A protein surface that mixes aromatic rings with charged groups sets a binder two tasks: it must cover the nonpolar patches, and it must offer partners to any polar groups it takes out of water. The site considered here, on a periplasmic protein from Campylobacterota, is such a surface, built mostly from strands and loops. The binder is a helical minibinder of 67 residues.

Target sequence: MFFRLLFYACCFGTFVSAHPHVFIETKVDVLPEKIIVTWSFDEMSSAMLMDDYDKNKNKKLDPDEVAFMEKDHFRTLEPYSYFIHMSDGKDEFDLKRVGEFSALFDAKKLIYTFAIPKPKFKKYELRFYDAEMYVALILKKEWLTCKEPMKCKIEGYDADFYYAYKVMVQE

Starting binder: MDDLLRDYYIEKIRELTRKHGRRLSPEARARLAELLELMENGDDDETLYEAIGEFIEFAEEQKRKLQ

Predicted complex (target, then binder):
């Protein structure tokens, strides 16, 4: 099974500039035991994904469709670390284990929710990017929550002509 | 934070214009002016995101032409 977002970049000419085709508003809830991530896809990307996965066309995702969407789309993002890269200040690590996937369609947007297990580091960064620059993940301070005793800060940075975001976490 | 995202790309458009504007075609310069207006005056997030994507595509295209 092929990753449909990557399919556009690979199959129709690598001479098309590396530019975002998918914008994902990203909410992050840092808890003592896990990190909850909520993706809200832009309206166009949401419509395209719903065309693929809403088989009965009722603009709702039933449990079988969510399970298929997890397998056929979401899990194919593992090689890209689900666009989230963890750093302990020295090295960057890809995410291998994410869970608690769910999806729903609301107000013209497809929404994914998933969980990252608690990292073993007391201090770390989450960096939100797609190395292929096909997906842009957008964060805002008001979309970050951080439950005590966790302390969090969000920063934007210049990733060479691309504004990217990171969340710094400390227990 | 919306202001920081918008401001970043507004500055990138202005930087591209200052450094390379004389080498851009009239059509390319008009496209930059249009994108700048959308970013400065856009009133919803979807419009801003589309303008950002279009600007990045434009910038990569121009970068290849200048090399």
């Amino acid at each position: 099974m092929f990753f449909r977002l990557l399919f556009y970049a690979c199959c129709f000419g690598t001479f098309v500039s590396a530019h975002p085709h998918v914008f994902i508003e990203t909410k992050v809830d840092v808890l003592p035991e896990k990190i909850i991530v909520t993706w809200s896809f832009d309206e166009m990307s949401s419509a395209m994904l719903m065309d693929d996965y809403d088989k009965n066309k009722n603009k709702k995702l039933d449990p079988d469709e969510v399970a298929f969407m997890e397998k056929d789309h979401f899990r194919t993002l593992e090689p890209y670390s689900y666009f989230i890269h963890m750093s302990d200040g020295k090295d960057e690590f890809d995410l291998k284990r994410v869970g608690e996937f769910s999806a729903l369609f609301d107000a013209k947007k497809l929404i994914y929710t998933f969980a990252i297990p608690k990292p073993k580091f007391k201090k770390y960064e989450l960096r939100f990017y797609d190395a292929e620059m096909y997906v842009a993940l957008i964060l805002k301070k008001e979309w970050l929550t951080c439950k005590e005793p966790m302390k969090c800060k969000i920063e934007g940075y210049d990733a060479d002509f691309y504004y990217a975001y990171k969340v710094m976490v400390q227990e | 934070m919306d202001d920081l995202l918008r401001d970043y790309y507004i500055e990138k458009i202005r930087e591209l214009t200052r450094k390379h504007g004389r080498r851009l075609s009239p059509e390319a310069r008009a496209r930059l002016a249009e994108l700048l207006e959308l970013m400065e005056n856009g009133d919803d997030d979807e419009t801003l995101y589309e303008a950002i994507g279009e600007f990045i595509e434009f910038a990569e295209e121009q970068k290849r032409k200048l090399q």

Each variant adds one mutation to the best design so far, called the reference, and is ranked against it. All structures, and all gains, losses and ties in binding, are computed rather than measured.

## Variant 1: position 4

With leucine 4 changed to glutamate, predicted binding is stronger than for the starting design. In the binder's first helix, leucine only grazes target Tyr163, whereas glutamate lies against it and forms a hydrogen bond. This polar pairing may outweigh the loss of a salt bridge between binder Asp45 and target Lys140. The variant becomes the reference.

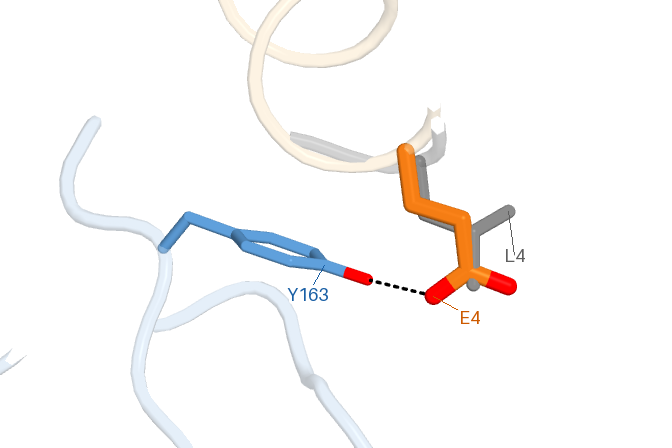
Leucine 4 to glutamate beside target Tyr163, with the old side chain gray, the new one orange and the target blue. These views use one predicted model apiece and draw its polar contacts as dashes; some don't hold up in repeat predictions, and the text doesn't count them.

## Variant 2: position 49

Tyrosine 49 to histidine shifts predicted binding sharply for the worse. From the third helix, the tyrosine rests against target Phe23, Glu25 and Ile138 and hydrogen bonds to Glu25. Histidine gives no reliable model of the complex, so we can only infer that its smaller ring fails to span these partners. Tyr49 stays.

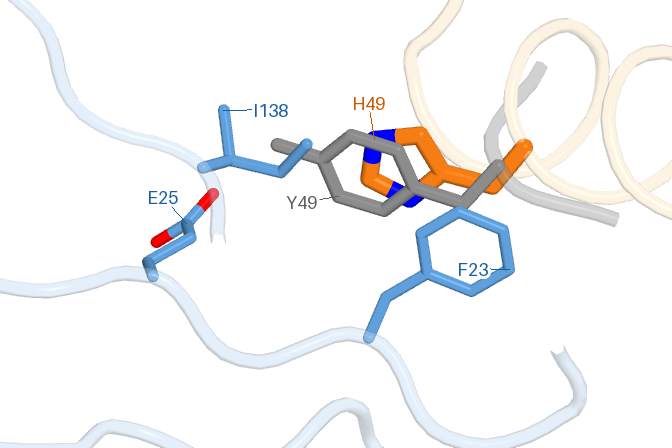
Tyrosine 49 to histidine, with target Phe23, Glu25 and Ile138.

## Variant 3: position 9

After mutation of tyrosine 9 to threonine, modelled binding appears greatly diminished. This first-helix tyrosine contacts target Tyr163 and hydrogen bonds to its backbone. With threonine, the binder cannot be placed with confidence. A short, beta-branched side chain probably lacks the reach, and it is also less suited to a helix.

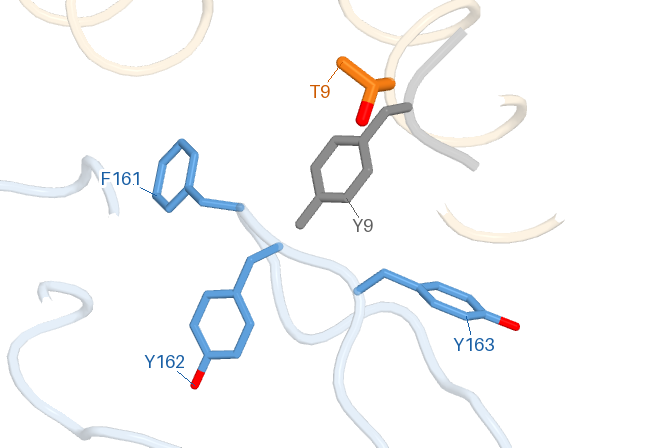
Tyrosine 9 to threonine, with target Phe161, Tyr162 and Tyr163.

## Variant 4: position 52

Isoleucine 52 to leucine is predicted to be strongly affinity-reducing. The isoleucine, in the third helix, sits against target Phe23, while the leucine variant has no dependable binding geometry. Because the two residues are isomers, the result suggests that shape matters here beyond hydrophobicity alone.

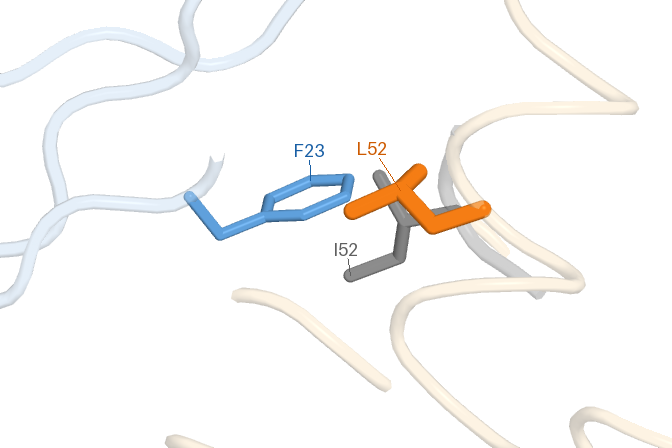
Isoleucine 52 to leucine, beside target Phe23.

## Variant 5: position 49

The tyrosine 49 to methionine mutant falls, by prediction, in the strongly affinity-reducing class. No trustworthy complex emerges. Methionine is hydrophobic, but it has neither a flat ring to lay against target Phe23 and Ile138 nor a hydroxyl for Glu25, and either absence could contribute.

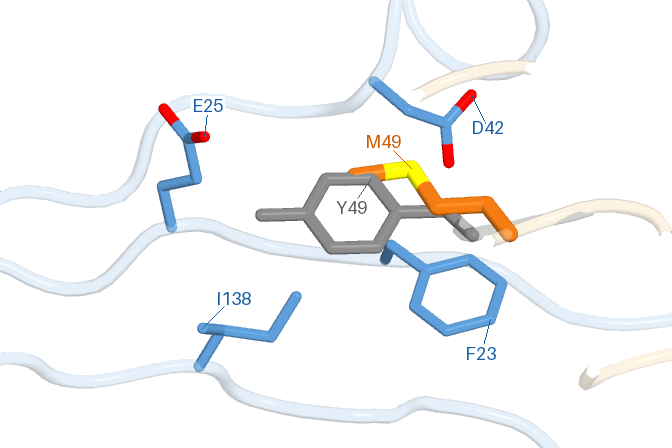
Tyrosine 49 to methionine, with target Phe23, Glu25, Asp42 and Ile138.

## Variant 6: position 57

The glutamate 57 to aspartate variant is predicted to engage the target much more strongly than the reference does. In the third helix, glutamate hydrogen bonds to target Ser17. Aspartate instead contacts and hydrogen bonds to target His21, which gains another hydrogen bond from the backbone of binder Gly53. The charge is unchanged, so the benefit plausibly comes from a shorter side chain letting the helix settle against His21. The reference now carries Glu4 and Asp57.

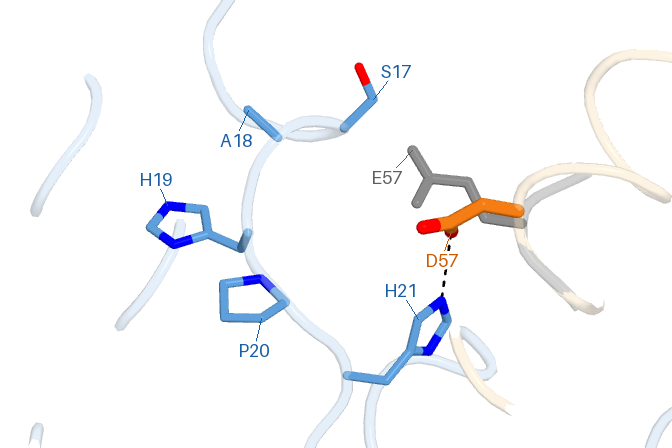
Glutamate 57 to aspartate, with the target segment from Ser17 to His21.

## Variant 7: position 46

With glutamate 46 changed to proline, computed binding is weaker than for the reference. Although this third-helix glutamate lies against the like charges of target Asp42 and Glu43, it hydrogen bonds to the Glu43 backbone and forms a salt bridge with target Lys109. Proline keeps no persistent contact. New salt bridges from binder Asp2 and Asp45 to target Lys140 apparently do not compensate.

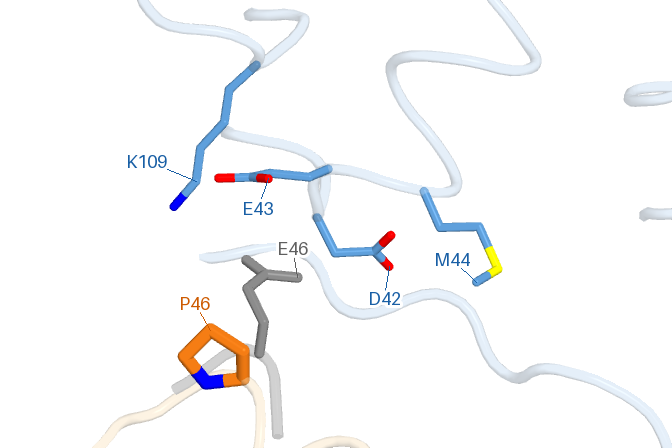
Glutamate 46 to proline, with target Asp42, Glu43, Met44 and Lys109.

## Variant 8: position 49

Tyrosine 49 to isoleucine, placed in the reference, causes a large unfavorable shift in predicted binding. The bound arrangement is again uncertain. Histidine, methionine and isoleucine all fare badly, which suggests that the patch formed by target Phe23, Glu25 and Ile138 prefers tyrosine's combination of ring, length and hydroxyl.

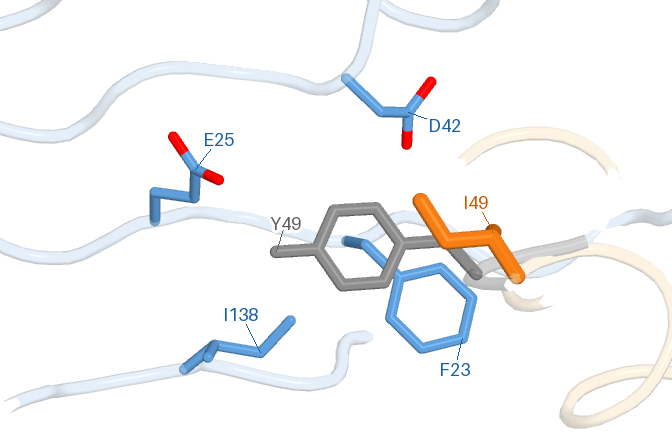
Tyrosine 49 to isoleucine, with target Phe23, Glu25, Asp42 and Ile138.

## Variant 9: position 4

After mutation of glutamate 4 to methionine, modelled binding appears diminished. In the current reference, glutamate only brushes target Tyr163. Methionine makes fuller contact, and binder Met1, Asp2 and Asp45 all gain interactions with target Lys140. These contacts do not explain the decline, and Glu4 is retained.

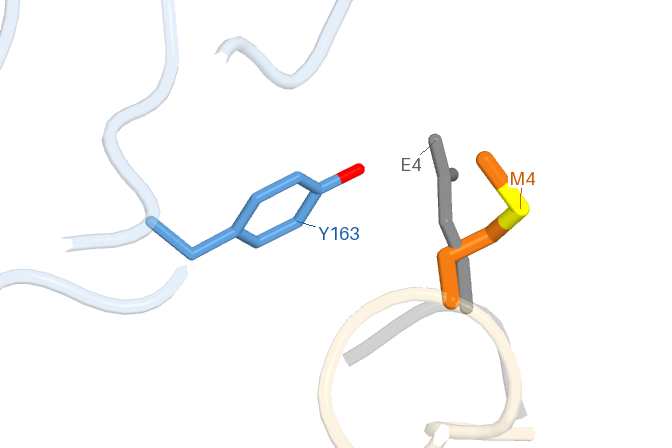
Glutamate 4 to methionine, beside target Tyr163.

## Variant 10: position 5

Leucine 5 to valine is computed to be strongly affinity-reducing. Leucine extends from the first helix to both Ile138 and Tyr163 of the target, but valine, probably too short, touches only Tyr163. The third helix is affected too: binder Glu46 and Tyr49 lose their packing against target Asp42 and Glu25, respectively.

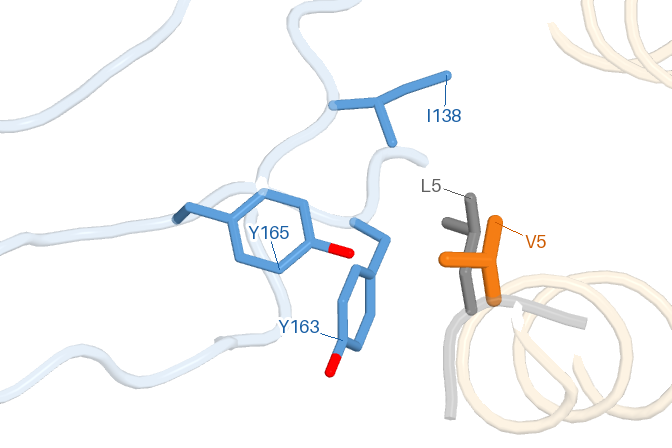
Leucine 5 to valine, with target Ile138, Tyr163 and Tyr165.

## Variant 11: position 5

The prediction classes leucine 5 to methionine as affinity-reducing. Methionine keeps both target partners, Ile138 and Tyr163, and binder Asp2 gains a hydrogen bond to target Tyr165, so the contacts offer no clear cause. One possibility is the greater cost of ordering a flexible side chain.

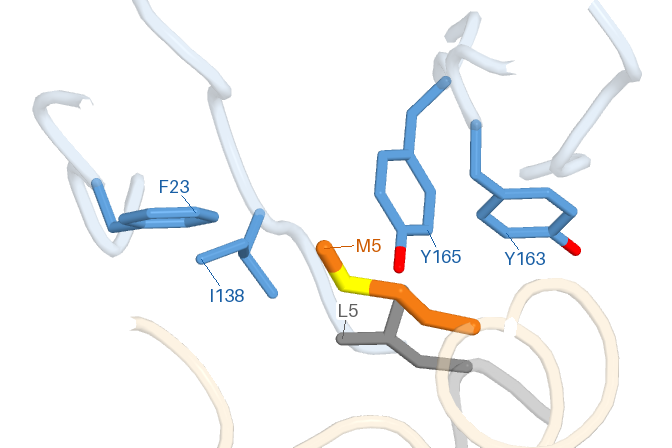
Leucine 5 to methionine, with target Phe23, Ile138, Tyr163 and Tyr165.

## Variant 12: position 63

The lysine 63 to tyrosine variant is expected to engage the target about as strongly as the reference does. Late in the third helix, lysine forms a salt bridge with target Asp160 and touches Phe161, whereas tyrosine finds no lasting partner. The lysine's contacts thus seem to add little, perhaps because water competes for the charges. The reference is unchanged.

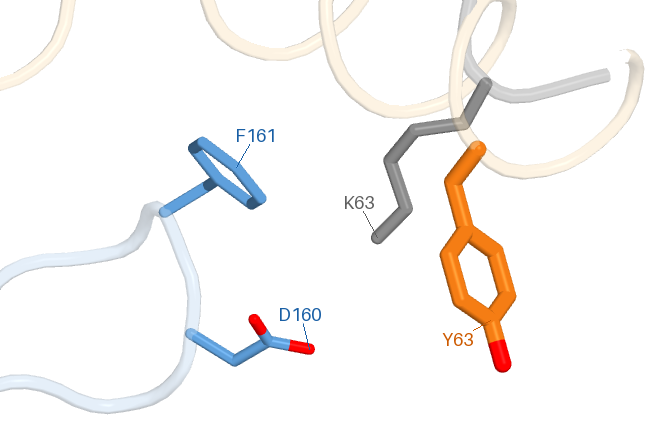
Lysine 63 to tyrosine, with target Asp160 and Phe161.

## Variant 13: position 8

With tyrosine 8 changed to histidine, predicted binding is weaker than for the reference. This first-helix tyrosine nestles among target Asp158, Phe161, Tyr162 and Tyr163, hydrogen bonding to Asp158 and to the backbones of Phe161 and Tyr162. Histidine touches only Asp158 and Tyr163 and makes none of these bonds, a likely cause of the loss. Binder Tyr9 and Ile56 find new contacts, but Gly53 loses its bond to target His21.

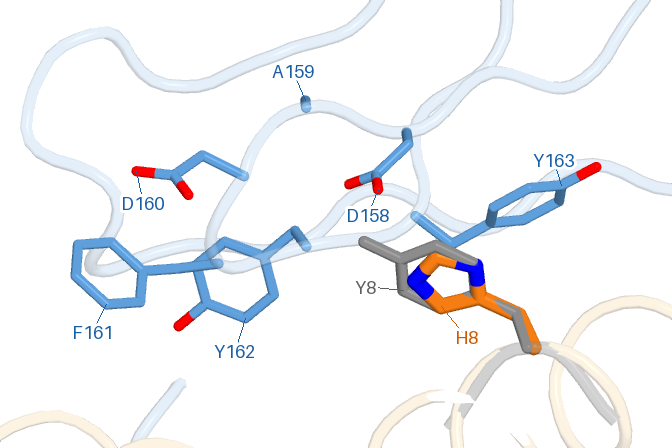
Tyrosine 8 to histidine, with the target segment from Asp158 to Tyr163.

## Variant 14: position 46

Glutamate 46 to lysine shifts computed binding unfavorably. A positive charge might seem suited to target Asp42 and Glu43, yet lysine merely skims Glu43 and gives up glutamate's backbone hydrogen bond and its pairing with target Lys109. The salt bridge from binder Lys63 to target Asp160 also disappears. As with proline, losing specific contacts seems to cost more than relieving repulsion gains.

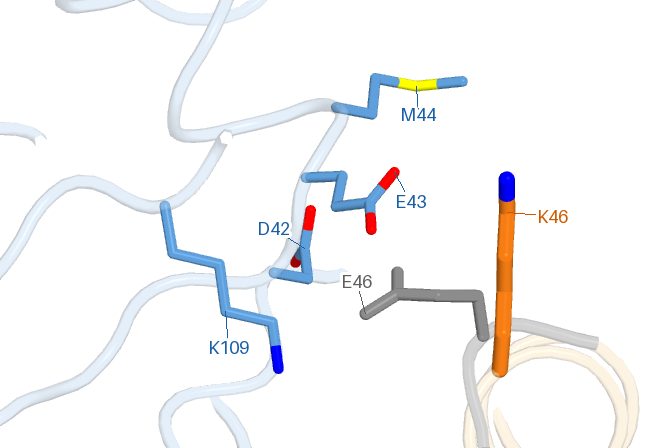
Glutamate 46 to lysine, with target Asp42, Glu43, Met44 and Lys109.

## Variant 15: position 5

After mutation of leucine 5 to proline, modelled binding appears greatly diminished. Like valine, proline keeps target Tyr163 but loses Ile138, and it may also distort the helix. Farther away, binder Ile56 loses contact with target His21, while binder Asp57 gains contact with target His19.

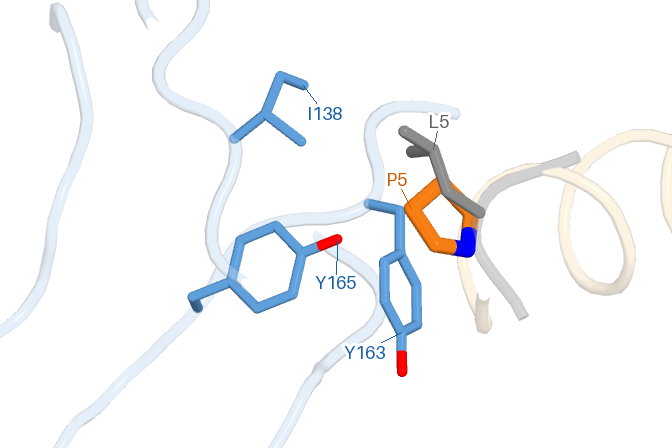
Leucine 5 to proline, with target Ile138, Tyr163 and Tyr165.

## Variant 16: position 5

Leucine 5 to tyrosine is predicted to be affinity-enhancing. Tyrosine retains target Ile138 and Tyr163 and adds Phe23 and Tyr165. A large, rigid ring plausibly fills this aromatic patch better than short or flexible side chains do. Elsewhere, binder Glu46 gains a hydrogen bond to the backbone of target Met44, and binder Tyr49 trades packing against target Glu25 for Asp42. Tyr5 joins the reference.

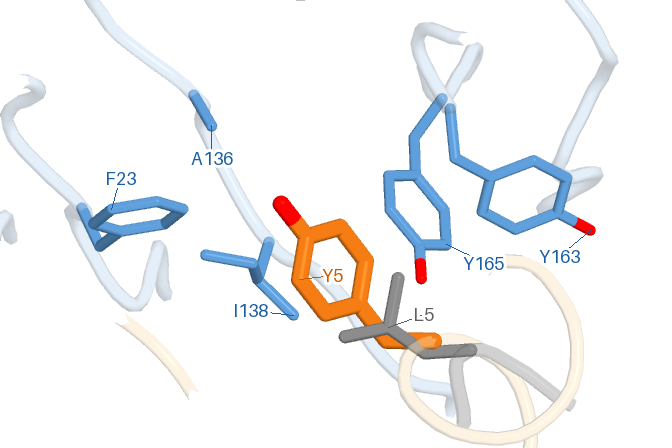
Leucine 5 to tyrosine, with target Phe23, Ala136, Ile138, Tyr163 and Tyr165.

## Variant 17: position 8

Made in the new reference, tyrosine 8 to histidine is classed by prediction as strongly affinity-reducing. Histidine again keeps only its packing against target Asp158 and Tyr163. Target Phe161 loses binder Lys12 and Leu16 and meets binder Glu60 and Lys63 instead. The penalty is larger than before, suggesting that a mutation's cost depends on the surrounding sequence.

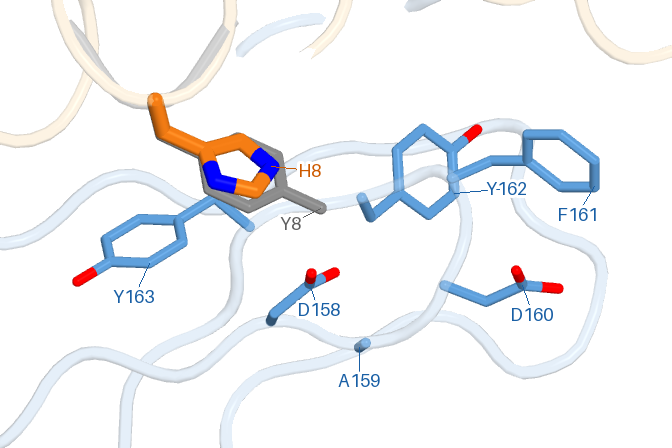
Tyrosine 8 to histidine, with target residues Asp158 through Tyr163.

## Variant 18: position 12

The lysine 12 to isoleucine variant is predicted to engage the target far less strongly than the reference does. In the first helix, lysine forms a salt bridge with target Asp158 and lies against Phe161. Isoleucine touches target Tyr163 instead, and the binder docks differently. Lysine's charge and length may therefore help set the orientation, and Lys12 stays.

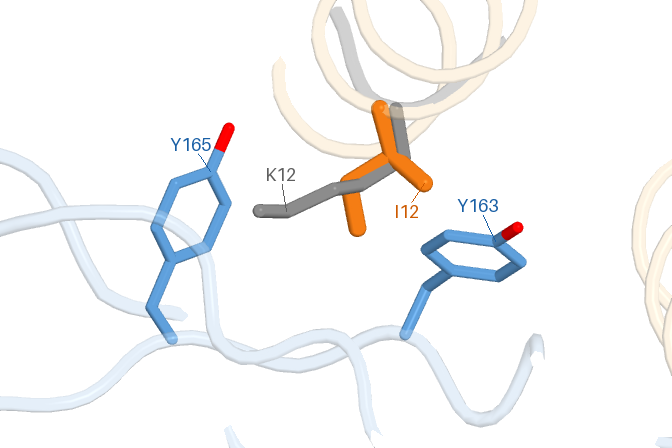
Lysine 12 to isoleucine, with the old binder superimposed on the new pose beside target Tyr163 and Tyr165.

## What the target favors

The best design overall is variant 16, which combines leucine 4 to glutamate, leucine 5 to tyrosine and glutamate 57 to aspartate. Its predicted binding is far better than that of the start, and its interface is modelled with confidence.

Final binder: MDDEYRDYYIEKIRELTRKHGRRLSPEARARLAELLELMENGDDDETLYEAIGEFIDFAEEQKRKLQ

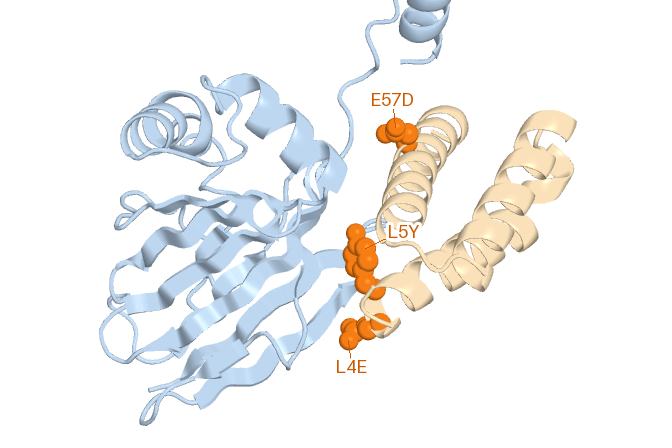
The final complex, with the target pale blue, the binder pale orange and the side chains that differ from the start as orange spheres.

On the binder's first helix, the predictions favor three tyrosines. Tyr5 covers target Phe23, Ile138, Tyr163 and Tyr165, Tyr8 hydrogen bonds to target Asp158 and the following loop, and Tyr9 reaches the backbone of target Tyr163. They are supported by glutamate at position 4, beside target Tyr163, and lysine at position 12, paired with target Asp158.

On the third helix, the predictions favor tyrosine at 49 for both packing and a hydrogen bond to target Glu25, isoleucine at 52 against target Phe23, and the short carboxylate of aspartate at 57 for target His21. Glutamate at 46, which bonds to the target backbone, is preferred to proline or lysine despite its acidic neighbors.

The predictions argue against shrinking the tyrosines, putting short or flexible residues at position 5, making position 12 a branched hydrophobe, or treating leucine as equivalent to isoleucine at 52. They give little reason to pursue salt bridges to target Lys140 or Asp160. Above all, they favor side chains whose shape fits the nonpolar surface and whose length brings a polar group to its partner.